Sequence substitutions in a nanobody modelled against the regulator McbR

H205, the only histidine in the site considered here, lies in a loop of the bacterial HTH-type transcriptional regulator McbR. Beside it, helices present a mixed surface: greasy side chains (L208, M223, L227), basic ones (K207, R215, R226) and acidic ones (D144, D211). A second loop adds P249 and D250. The binder is a nanobody, a single antibody domain that makes contact through three variable loops (CDR1 to CDR3) and part of its framework. Both the structures and the changes in binding described below were computed by a model that judges predicted interfaces; none was measured. Residues are numbered sequentially along each chain, not by an antibody scheme.

Target sequence: MTARQDIAEQERTAQDGADRSPDDGATLAGPLRPNARDKISLALREALITGAIQPGRPMTLRGLAEELGTSPMPVREAIRGLAAEKALEISSSGRITVPRMTPEKFSEILKARSLLEPEVAVLALPHLTRNDVRRLQSIDDRIDASLGNGDVAGYMRLNHAFHFAIYDAARSDVLEPLIKSLWLQFGPFMRMVYGRVGTAALVDHHKLAVDAIARNDANGLHMAIRLDIAEGMRLIGESIGADEQGPLPDAV

Starting nanobody sequence: QVQLQESGGGLVQAGGSLRLSCAASGSTSSIRLMGWYRQAPGKEREFVAAIIRSGRAFYADSVKGRFTISRDNAKNTVYLQMNSLKPEDTAVYYCAVLTREGGVTMYWGQGTQVTVSS

Folding the sequences together gives this model.
């Protein structure tokens, strides 16, 4: 509701767009707001990352446009981009769904995350400052609060923020976009599973990661991120029967 | 609350072996990860190896193939078999345990000295 109103206001403001003539010299800032397409894309990406878009819930272009309080064209453009990233599917009938999470796809996502994210974290390490460590600790404190309050949506958003506060420091034009696409793909399933089991079952290893960053411990950071991924995705794997195919098999 | 007791350190010549152990006591049912870190003089503490309850192990690059971590879940004890020791392995080795008791908590042992002479 609030996001829909903000998008509509920004669309009108952007279409009235400021002329950057010499008479506007004092306001030297470019456009004050992104266009409606960018806003809608960001809203949909956030919804996927936090799992507000649920698996098994078909959507239509018109239904999404109504829900977002906007015209269909910017929604269409945003959906096509997300489909290219395999975060959504568009059927021949125009229905929009979250792609099915098969055991094979889960295993590939888990493997891709386990190969890419720890390495990007290590690449980021030399660029992480003392201010970054304090920011990461602040995010993790808020994560701990969301776990204590049973706030699954807050956990999903803050967990993403924690990881990408690390990964963004690597400034990888190739690896970071790949990782972002993976997060769009598993988010709806993580939210669904965590909503069922509650926050008491959630375990993260963010404190290990922060400690490793603070001590410039590349191997410790690699281990912490890899372990966090394995534990975070374990419940999804159990939900779909993919545990034996993942890179983190059970002992025995 | 978890308490950790390391043992097995000592002096050894390069190429030799040592086995470290760390027994956890107290509130041990929530232990998720057991591991080893080390701190050489004048350096920061660094990760060496860790093992989770399922038996999956993680190693620092510098010790892969030489060190083997294992755990006995019944005794809440973690072991580090250190083979082909090098002088650069000289450090105080700390047992570390990660628990889940109302939150994620990391516990540290007091450390055991490993000295590898050339």
């Amino acid at each position: 509701m609030t996001a829909r109103q903000d998008i509509a206001e920004q669309e009108r403001t952007a279409q009235d767009g400021a002329d950057r003539s010499p008479d506007d010299g004092a306001t030297l800032a470019g456009p004050l707001r992104p266009n409606a397409r960018d806003k809608i894309s960001l809203a949909l990406r956030e919804a996927l990352i936090t799992g507000a878009i649920q698996p098994g819930r078909p959507m239509t272009l018109r239904g999404l446009a109504e829900e977002l309080g906007t015209s269909p064209m910017p929604v269409r453009e945003a959906i096509r981009g997300l489909a290219a990233e395999k975060a959504l599917e568009i059927s021949s009938s125009g229905r929009i769904t979250v792609p099915r999470m098969t055991p094979e796809k889960f295993s590939e996502i888990l493997k891709a995350r386990s190969l890419l994210e720890p390495e990007v974290a290590v690449l980021a390490l030399p660029h992480l400052t003392r201010n970054d460590v304090r920011r990461l600790q602040s995010i993790d404190d808020r994560i701990d609060a969301s776990l204590g309050n049973g706030d699954v949506a807050g956990y999903m958003r803050l967990n993403h923020a924690f990881h990408f506060a690390i990964y963004d420091a690597a400034r990888s034009d190739v690896l970071e976009p790949l990782i972002k696409s993976l997060w769009l793909q598993f988010g709806p399933f993580m939210r669904m599973v965590y909503g069922r089991v509650g926050t008491a079952a959630l375990v993260d290893h963010h404190k290990l990661a922060v400690d490793a960053i603070a001590r410039n411990d590349a191997n410790g950071l690699h281990m912490a991120i890899r372990l966090d991924i394995a534990e975070g995705m374990r419940l999804i794997g159990e939900s779909i029967g993919a545990d034996e195919q993942g890179p983190l098999p059970d002992a025995v | 609350q978890v308490q950790l007791q390391e043992s097995g350190g000592g002096l050894v010549q390069a190429g030799g072996s040592l086995r470290l152990s760390c027994a956890a006591s107290g509130s041990t049912s929530s232990i998720r990860l057991m591991g080893w870190y080390r701190q050489a003089p004048g350096k920061e503490r660094e990760f060496v190896a860790a093992i989770i309850r399922s038996g999956r192990a993680f190693y620092a690059d510098s010790v892969k193939g030489r060190f083997t971590i294992s755990r006995d879940n019944a005794k809440n004890t973690v072991y580090l078999q250190m083979n082909s020791l090098k002088p650069e392995d000289t450090a105080v080795y700390y047992c570390a345990v990660l628990t889940r008791e109302g939150g994620v908590t990391m516990y540290w042992g007091q450390g055991t000295q490993v000295t590898v002479s050339s």

In the starting model, the nanobody's F58 (CDR2) packed on target residues M223, R226 and L227, while its L98 and M106 (CDR3) covered L208. Its R100 (CDR3) reached the backbone of A200 and L202 through side-chain hydrogen bonds. In the framework, F47 lay against N219, G220 and M223. Each trial below altered the working design, meaning the best design up to that point.

1. Trial 1 combined two substitutions, L33A in CDR1 and R100V in CDR3. L33 had packed on the target's L227; R100 had held the backbone of A200 and L202 and packed on A200, A201 and V203. The pair was predicted to weaken binding greatly, and the starting design was kept. The model found no dependable placement for the variant, so no new contacts can be read. Valine has neither the charge nor the hydrogen-bonding groups of arginine, a likely handicap, though L33A may have contributed.

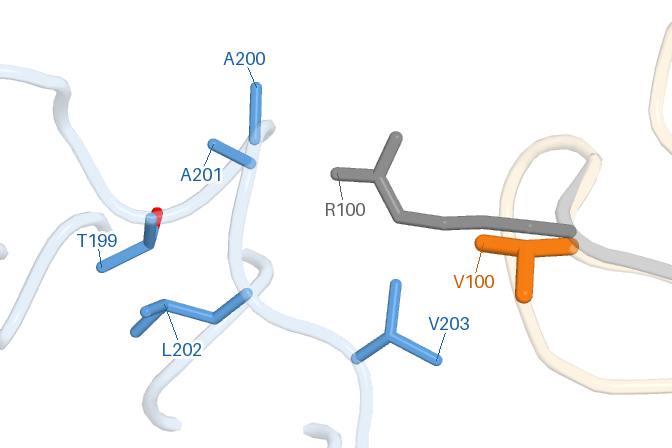
Close-up of R100V laid onto the earlier design's pose, with the old side chain in gray, the new one in orange and target residues T199 to V203 in blue. Only one of the repeated predictions is pictured each time, with dashes for its possible hydrogen bonds; the description keeps to bonds found in a majority of the models.

2. Trial 2 joined R32V (CDR1) and V104K (CDR3). R32 had packed on the target's V203 and formed a salt bridge with E231, but lay near the like-charged R234; V104 had only grazed D204 and K207. Predicted binding was stronger, and both substitutions entered the working design. V32 now came just within reach of H205, K104 made slight contact with K207, and R100 lost its hydrogen bond to the backbone of L202. These contacts do not explain the gain, nor can it be assigned to either substitution.

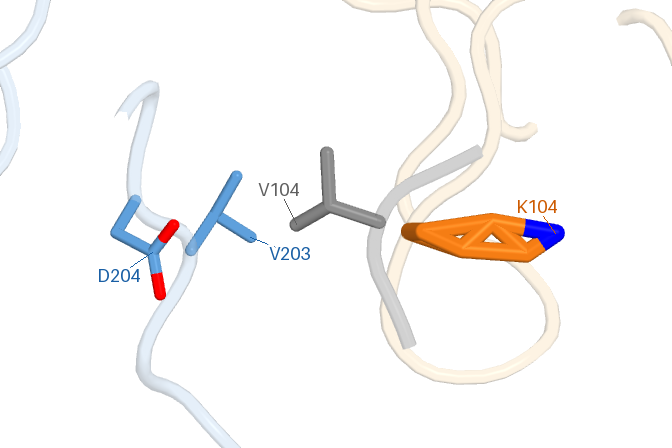
Close-up of V104K near target residues V203 and D204.

3. Trial 3 paired Y59R (CDR2) with R100M. Y59 had touched the target's N219 lightly, and R100 now packed on V203. The model predicted much weaker binding, so the working design stood. Again no reliable placement emerged. Methionine is long and flexible but uncharged, which suggests that length alone may not replace arginine at position 100; the share due to Y59R is unknown.

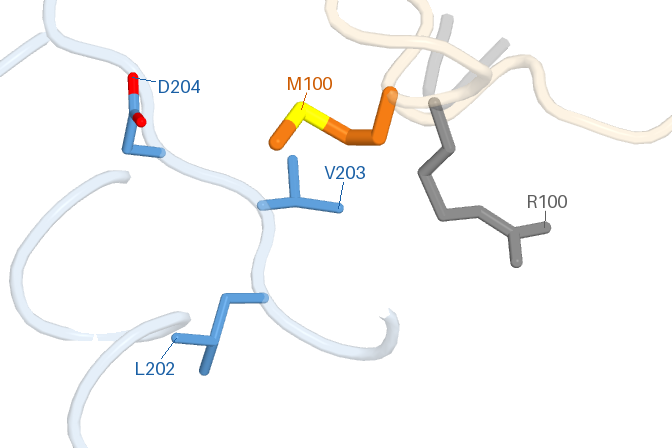
Close-up of R100M laid onto the earlier design's pose, near target residues L202, V203 and D204.

4. Trial 4 coupled R56K (CDR2) with R100F. R56 had no lasting contact with the target, while R100 packed on V203. This combination, too, was predicted to diminish binding severely, and it was not carried forward. The interface could not be modelled with confidence. Since R56K preserved the positive charge, the loss of charge at position 100 is the more plausible cause, but the trial did not separate them.

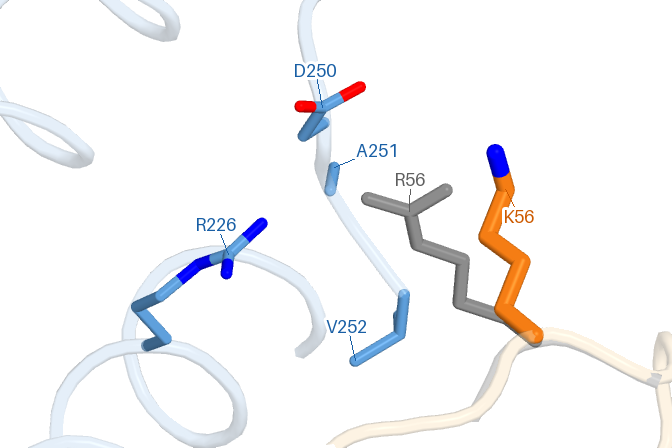
Close-up of R56K laid onto the earlier design's pose, near target residues R226, D250, A251 and V252.

5. Trial 5 made one substitution, L33T, where the leucine had lightly touched the target's M223 and L227. Predicted binding was weaker, and leucine was retained. T33 formed a hydrogen bond with H205, V32 packed on V203 and A50 packed on M223, whereas the backbone hydrogen bond from D61 to N219 disappeared. With more contacts gained than lost, the model's interface offers no clear reason for the decline.

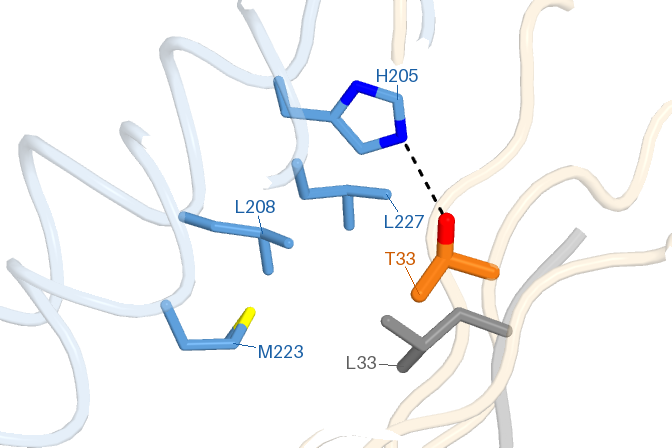
Close-up of L33T near target residues H205, L208, M223 and L227.

6. Trial 6 replaced the aromatic F58 with leucine, F58L. The phenylalanine had packed on M223, R226 and L227 of the target. The substitution was predicted to weaken binding by a wide margin, leaving the working design unchanged. No trustworthy arrangement of the two chains was obtained. Leucine is smaller and lacks an aromatic ring, so it probably covered this patch less well.

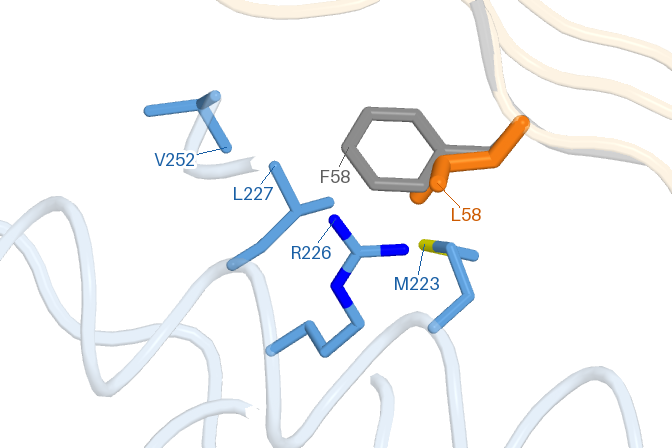
Close-up of F58L laid onto the earlier design's pose, near target residues M223, R226, L227 and V252.

7. Trial 7 introduced R56G in CDR2, at a side chain without a lasting target contact. It was predicted to strengthen binding, and G56 joined the working design. Glycine made no steady contact either, so the benefit did not come from a new one. In the starting model R56 had lain near the target's R226; removing one of two like charges may have helped.

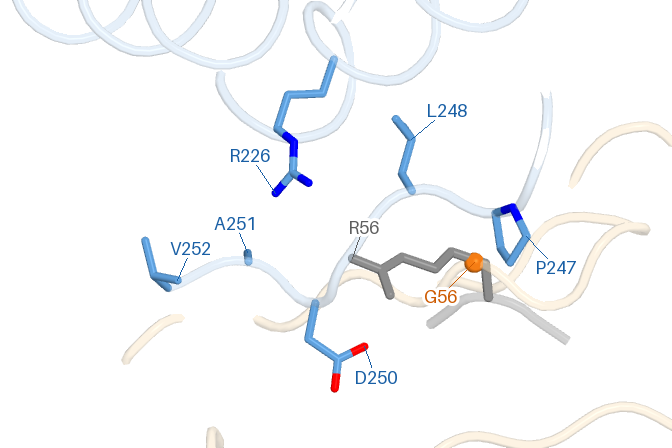
Close-up of R56G near target residues R226, P247, L248, D250, A251 and V252.

8. Trial 8 shortened two greasy side chains together, L33V in CDR1 and I52V in CDR2. L33 had brushed M223 and L227 of the target, and I52 had brushed L227. The result was a large predicted loss of binding, and neither substitution was kept. The model could not place the variant dependably. Less greasy surface facing L227 is a reasonable explanation, but the two effects remain entangled.

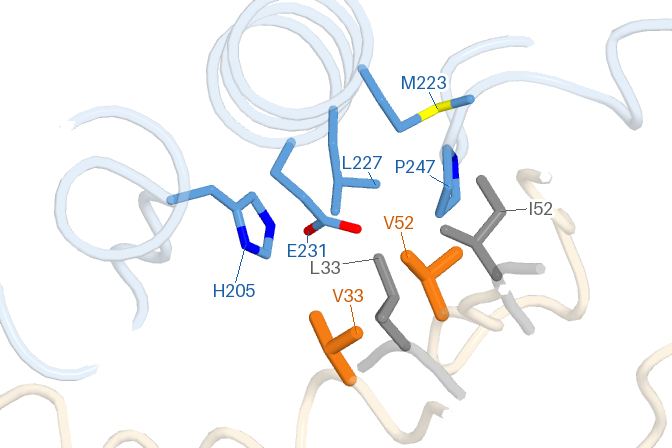
Close-up of L33V and I52V near target residues H205, M223, L227, E231 and P247.

9. Trial 9 put S54A and G56F into CDR2, at two positions without steady target contacts. Predicted binding was essentially unchanged, and the working design was left as it was. A54 packed on the target's P249, F56 packed on R226, L248 and P249, and V32 reached V252. Meanwhile F58 lost its packing on R226 and L227. The new contacts may simply have been paid for by those F58 gave up.

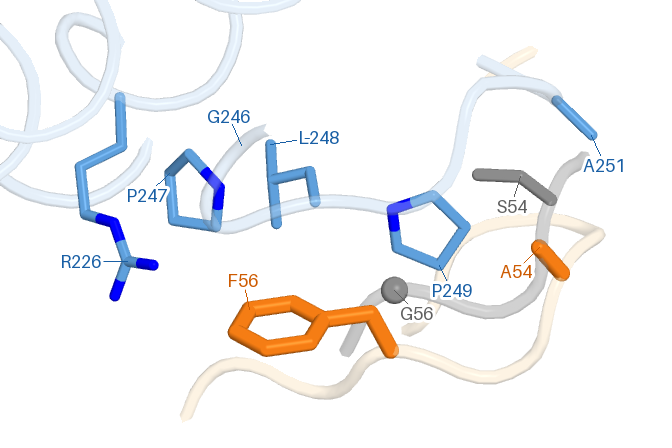
Close-up of G56F and S54A near target residues R226, G246, P247, L248, P249 and A251.

10. Trial 10 combined G56Y with K104Y. G56 had no steady contact; K104 had by now formed salt bridges with the target's D144 and D204, although it lay close to the like-charged K207. The model saw little difference in binding, and the pair was not adopted. Y56 packed on R226 and V252 and hydrogen-bonded to R226, while Y104 retained only a faint contact with K207. Gains at position 56 may have balanced the salt bridges lost at 104.

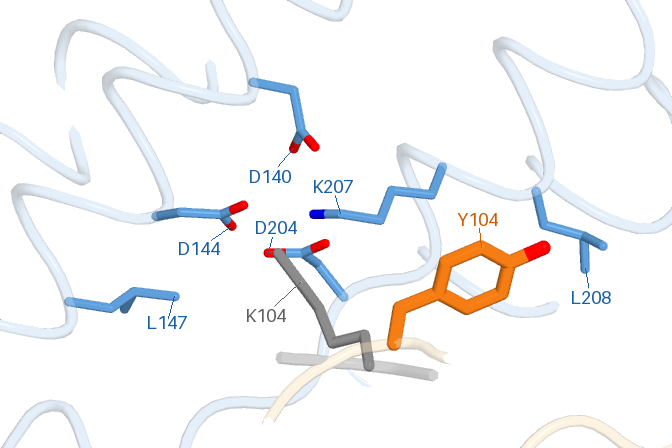
Close-up of K104Y near target residues D140, D144, L147, D204, K207 and L208.

11. Trial 11 set G56Y beside F58I. G56 was without steady contact, and F58 packed on the target's M223, R226 and L227. Predicted binding was far weaker, and the working design was retained. No firm placement was found. Isoleucine, like leucine, lacks an aromatic ring, and G56Y had been tolerated alongside K104Y, so suspicion falls on F58I without being proved.

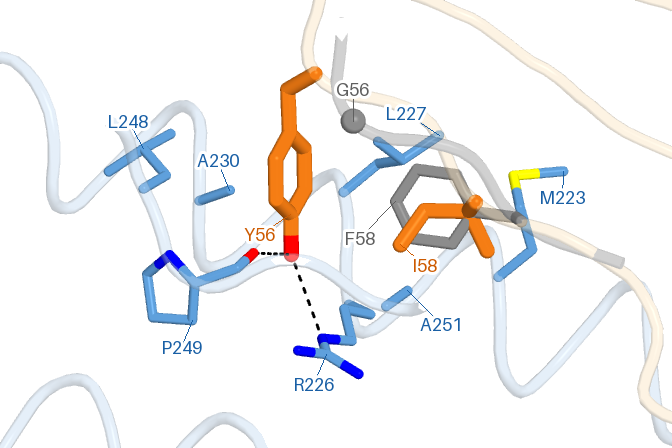
Close-up of F58I and G56Y near target residues M223, R226, L227, A230, L248, P249 and A251.

12. Trial 12 tested L33T again, this time with G56 in the background. L33 still touched the target's M223 and L227 lightly. The substitution was predicted to diminish binding strongly and was set aside. T33 hydrogen-bonded to and packed on H205, R45 packed on R215, and the nanobody settled in a shifted position. The listed contacts do not account for so large a drop.

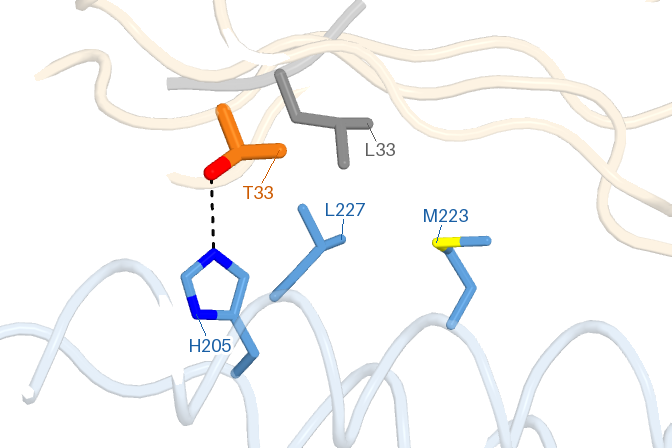
Close-up of L33T near target residues H205, M223 and L227.

13. Trial 13 joined L33T to K104V. L33 had its light contacts with M223 and L227, and K104 its salt bridges with the target's D144 and D204. Together they were predicted to boost binding, and both entered the working design. T33 again bonded to and packed on H205; V104 made backbone hydrogen bonds to D144 and K207. The nanobody shifted, and the framework gained salt bridges from E44 to R215 and from R45 to D211. These pairings of opposite charge may have helped. Comparison with trial 12 isolates K104V as favorable once T33 is present.

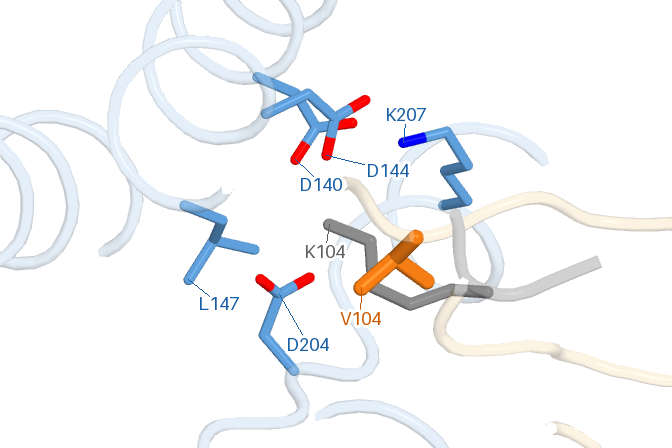
Close-up of K104V near target residues D140, D144, L147, D204 and K207.

14. Trial 14 tested M106F in CDR3, where methionine had packed on the target's K207 and L208. Binding was predicted to be much weaker, and methionine stayed. F106 packed on L208 and D211, but the E44 salt bridge with R215 vanished, as did the backbone hydrogen bonds from A57 and Y59 to D250. The bulkier, stiffer ring may have disturbed the surrounding fit.

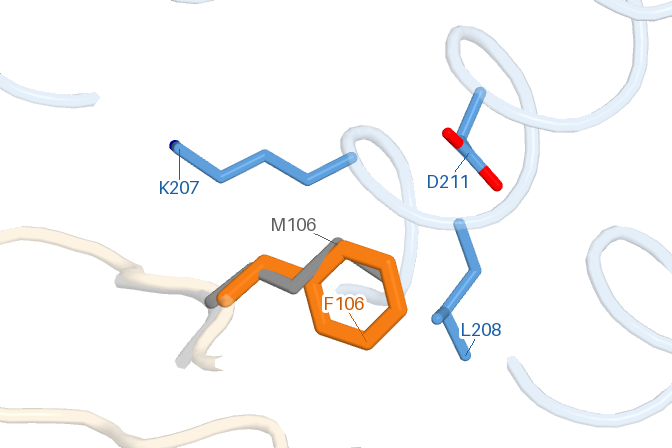
Close-up of M106F near target residues K207, L208 and D211.

15. Trial 15 made the substitution V104P, at a residue whose backbone had bonded to the target's D144 and K207. It was predicted to weaken binding, and valine was kept. P104 packed on L147 and V203 but held only the bond to K207, while R100 packed on L202. A57, Y59 and K64 all lost contacts with D250. Those lost polar contacts may have outweighed the added greasy packing.

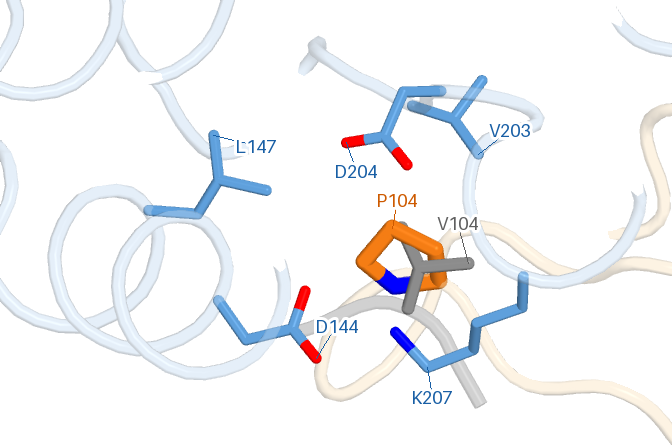
Close-up of V104P near target residues D144, L147, V203, D204 and K207.

16. Trial 16 combined A57V and V104Y. A57 had shared a backbone hydrogen bond with the target's D250, and V104 had used its backbone to hold D144 and K207. The model predicted a severe loss of binding, and neither substitution was adopted. V57 had no steady contact. Y104 packed on L147, V203, D204 and K207 and bonded to the backbone of L202 and D204, yet both framework salt bridges and R100's packing on V203 were lost. Losing those charge pairs may have mattered more than the tyrosine's contacts.

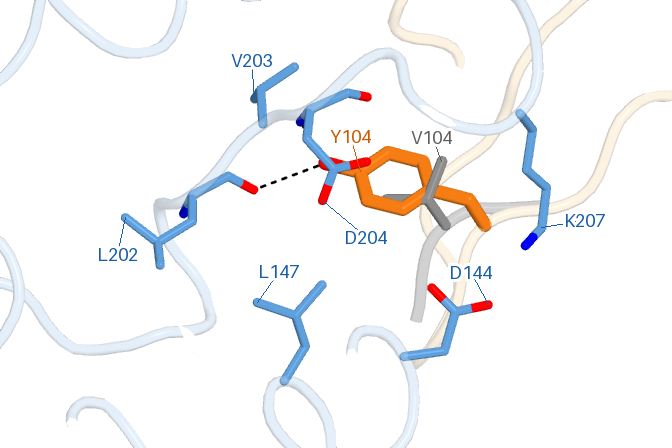
Close-up of V104Y near target residues D144, L147, L202, V203, D204 and K207.

17. Trial 17 substituted L98F in CDR3, where leucine had packed on the target's H205 and L208. Predicted binding fell heavily, and leucine was retained. F98 packed on the same two residues, but F47 lost its backbone hydrogen bond to D217 and its packing on N219 and G220. The larger ring may have fitted only at the framework's expense.

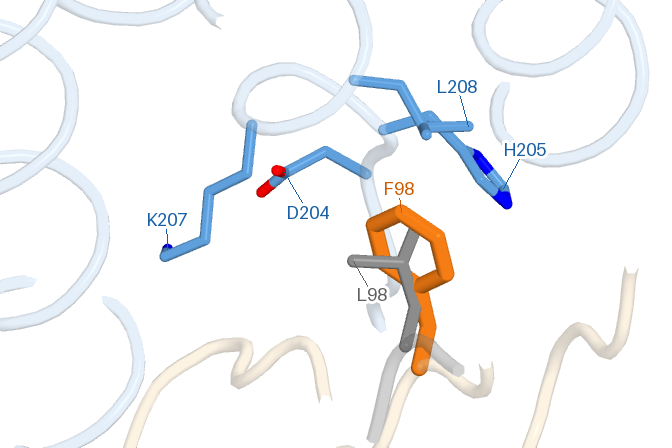
Close-up of L98F near target residues D204, H205, K207 and L208.

The best design overall was therefore the one from trial 13. It differs from the start by R32V, L33T and R56G, position 104 having returned to valine, and its predicted binding is far stronger than that of the starting design.

Final nanobody sequence: QVQLQESGGGLVQAGGSLRLSCAASGSTSSIVTMGWYRQAPGKEREFVAAIIRSGGAFYADSVKGRFTISRDNAKNTVYLQMNSLKPEDTAVYYCAVLTREGGVTMYWGQGTQVTVSS

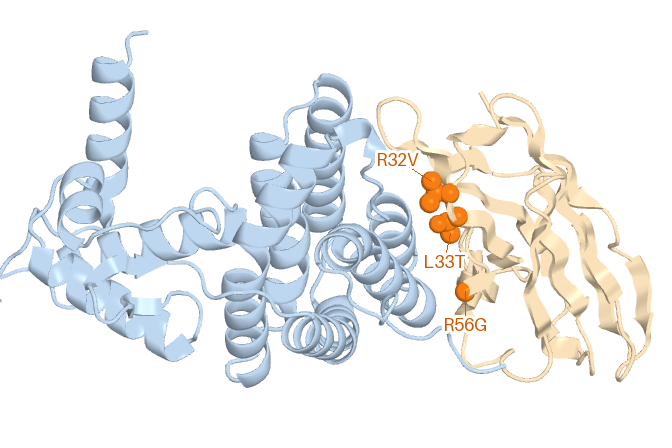
The whole final complex, with the target in pale blue, the nanobody in pale orange and the side chains that differ from the start as orange spheres.

For this target, the predictions favor an aromatic side chain at position 58, over M223, R226 and L227; leucine alone failed there, and isoleucine failed in company. They favor leucine at 98 and methionine at 106 against L208, where phenylalanine did badly despite keeping some contacts. Arginine at 100 appears valuable near A200, L202 and V203, although every replacement was tested with a partner. Position 33 depends on its surroundings: threonine, which meets H205, was favorable with V104 but not with K104. At 104, valine suits the final design better than proline, and tyrosine fared badly there alongside A57V. At 56, losing the arginine near R226 helped, and larger aromatic residues brought no clear gain. Valine at 32 was favorable only as part of a pair. Framework charges facing D211 and R215, and backbone bonds to D250, look worth preserving. Above all, the predictions caution against judging a substitution by its own new contacts, since several added contacts locally while others were lost elsewhere.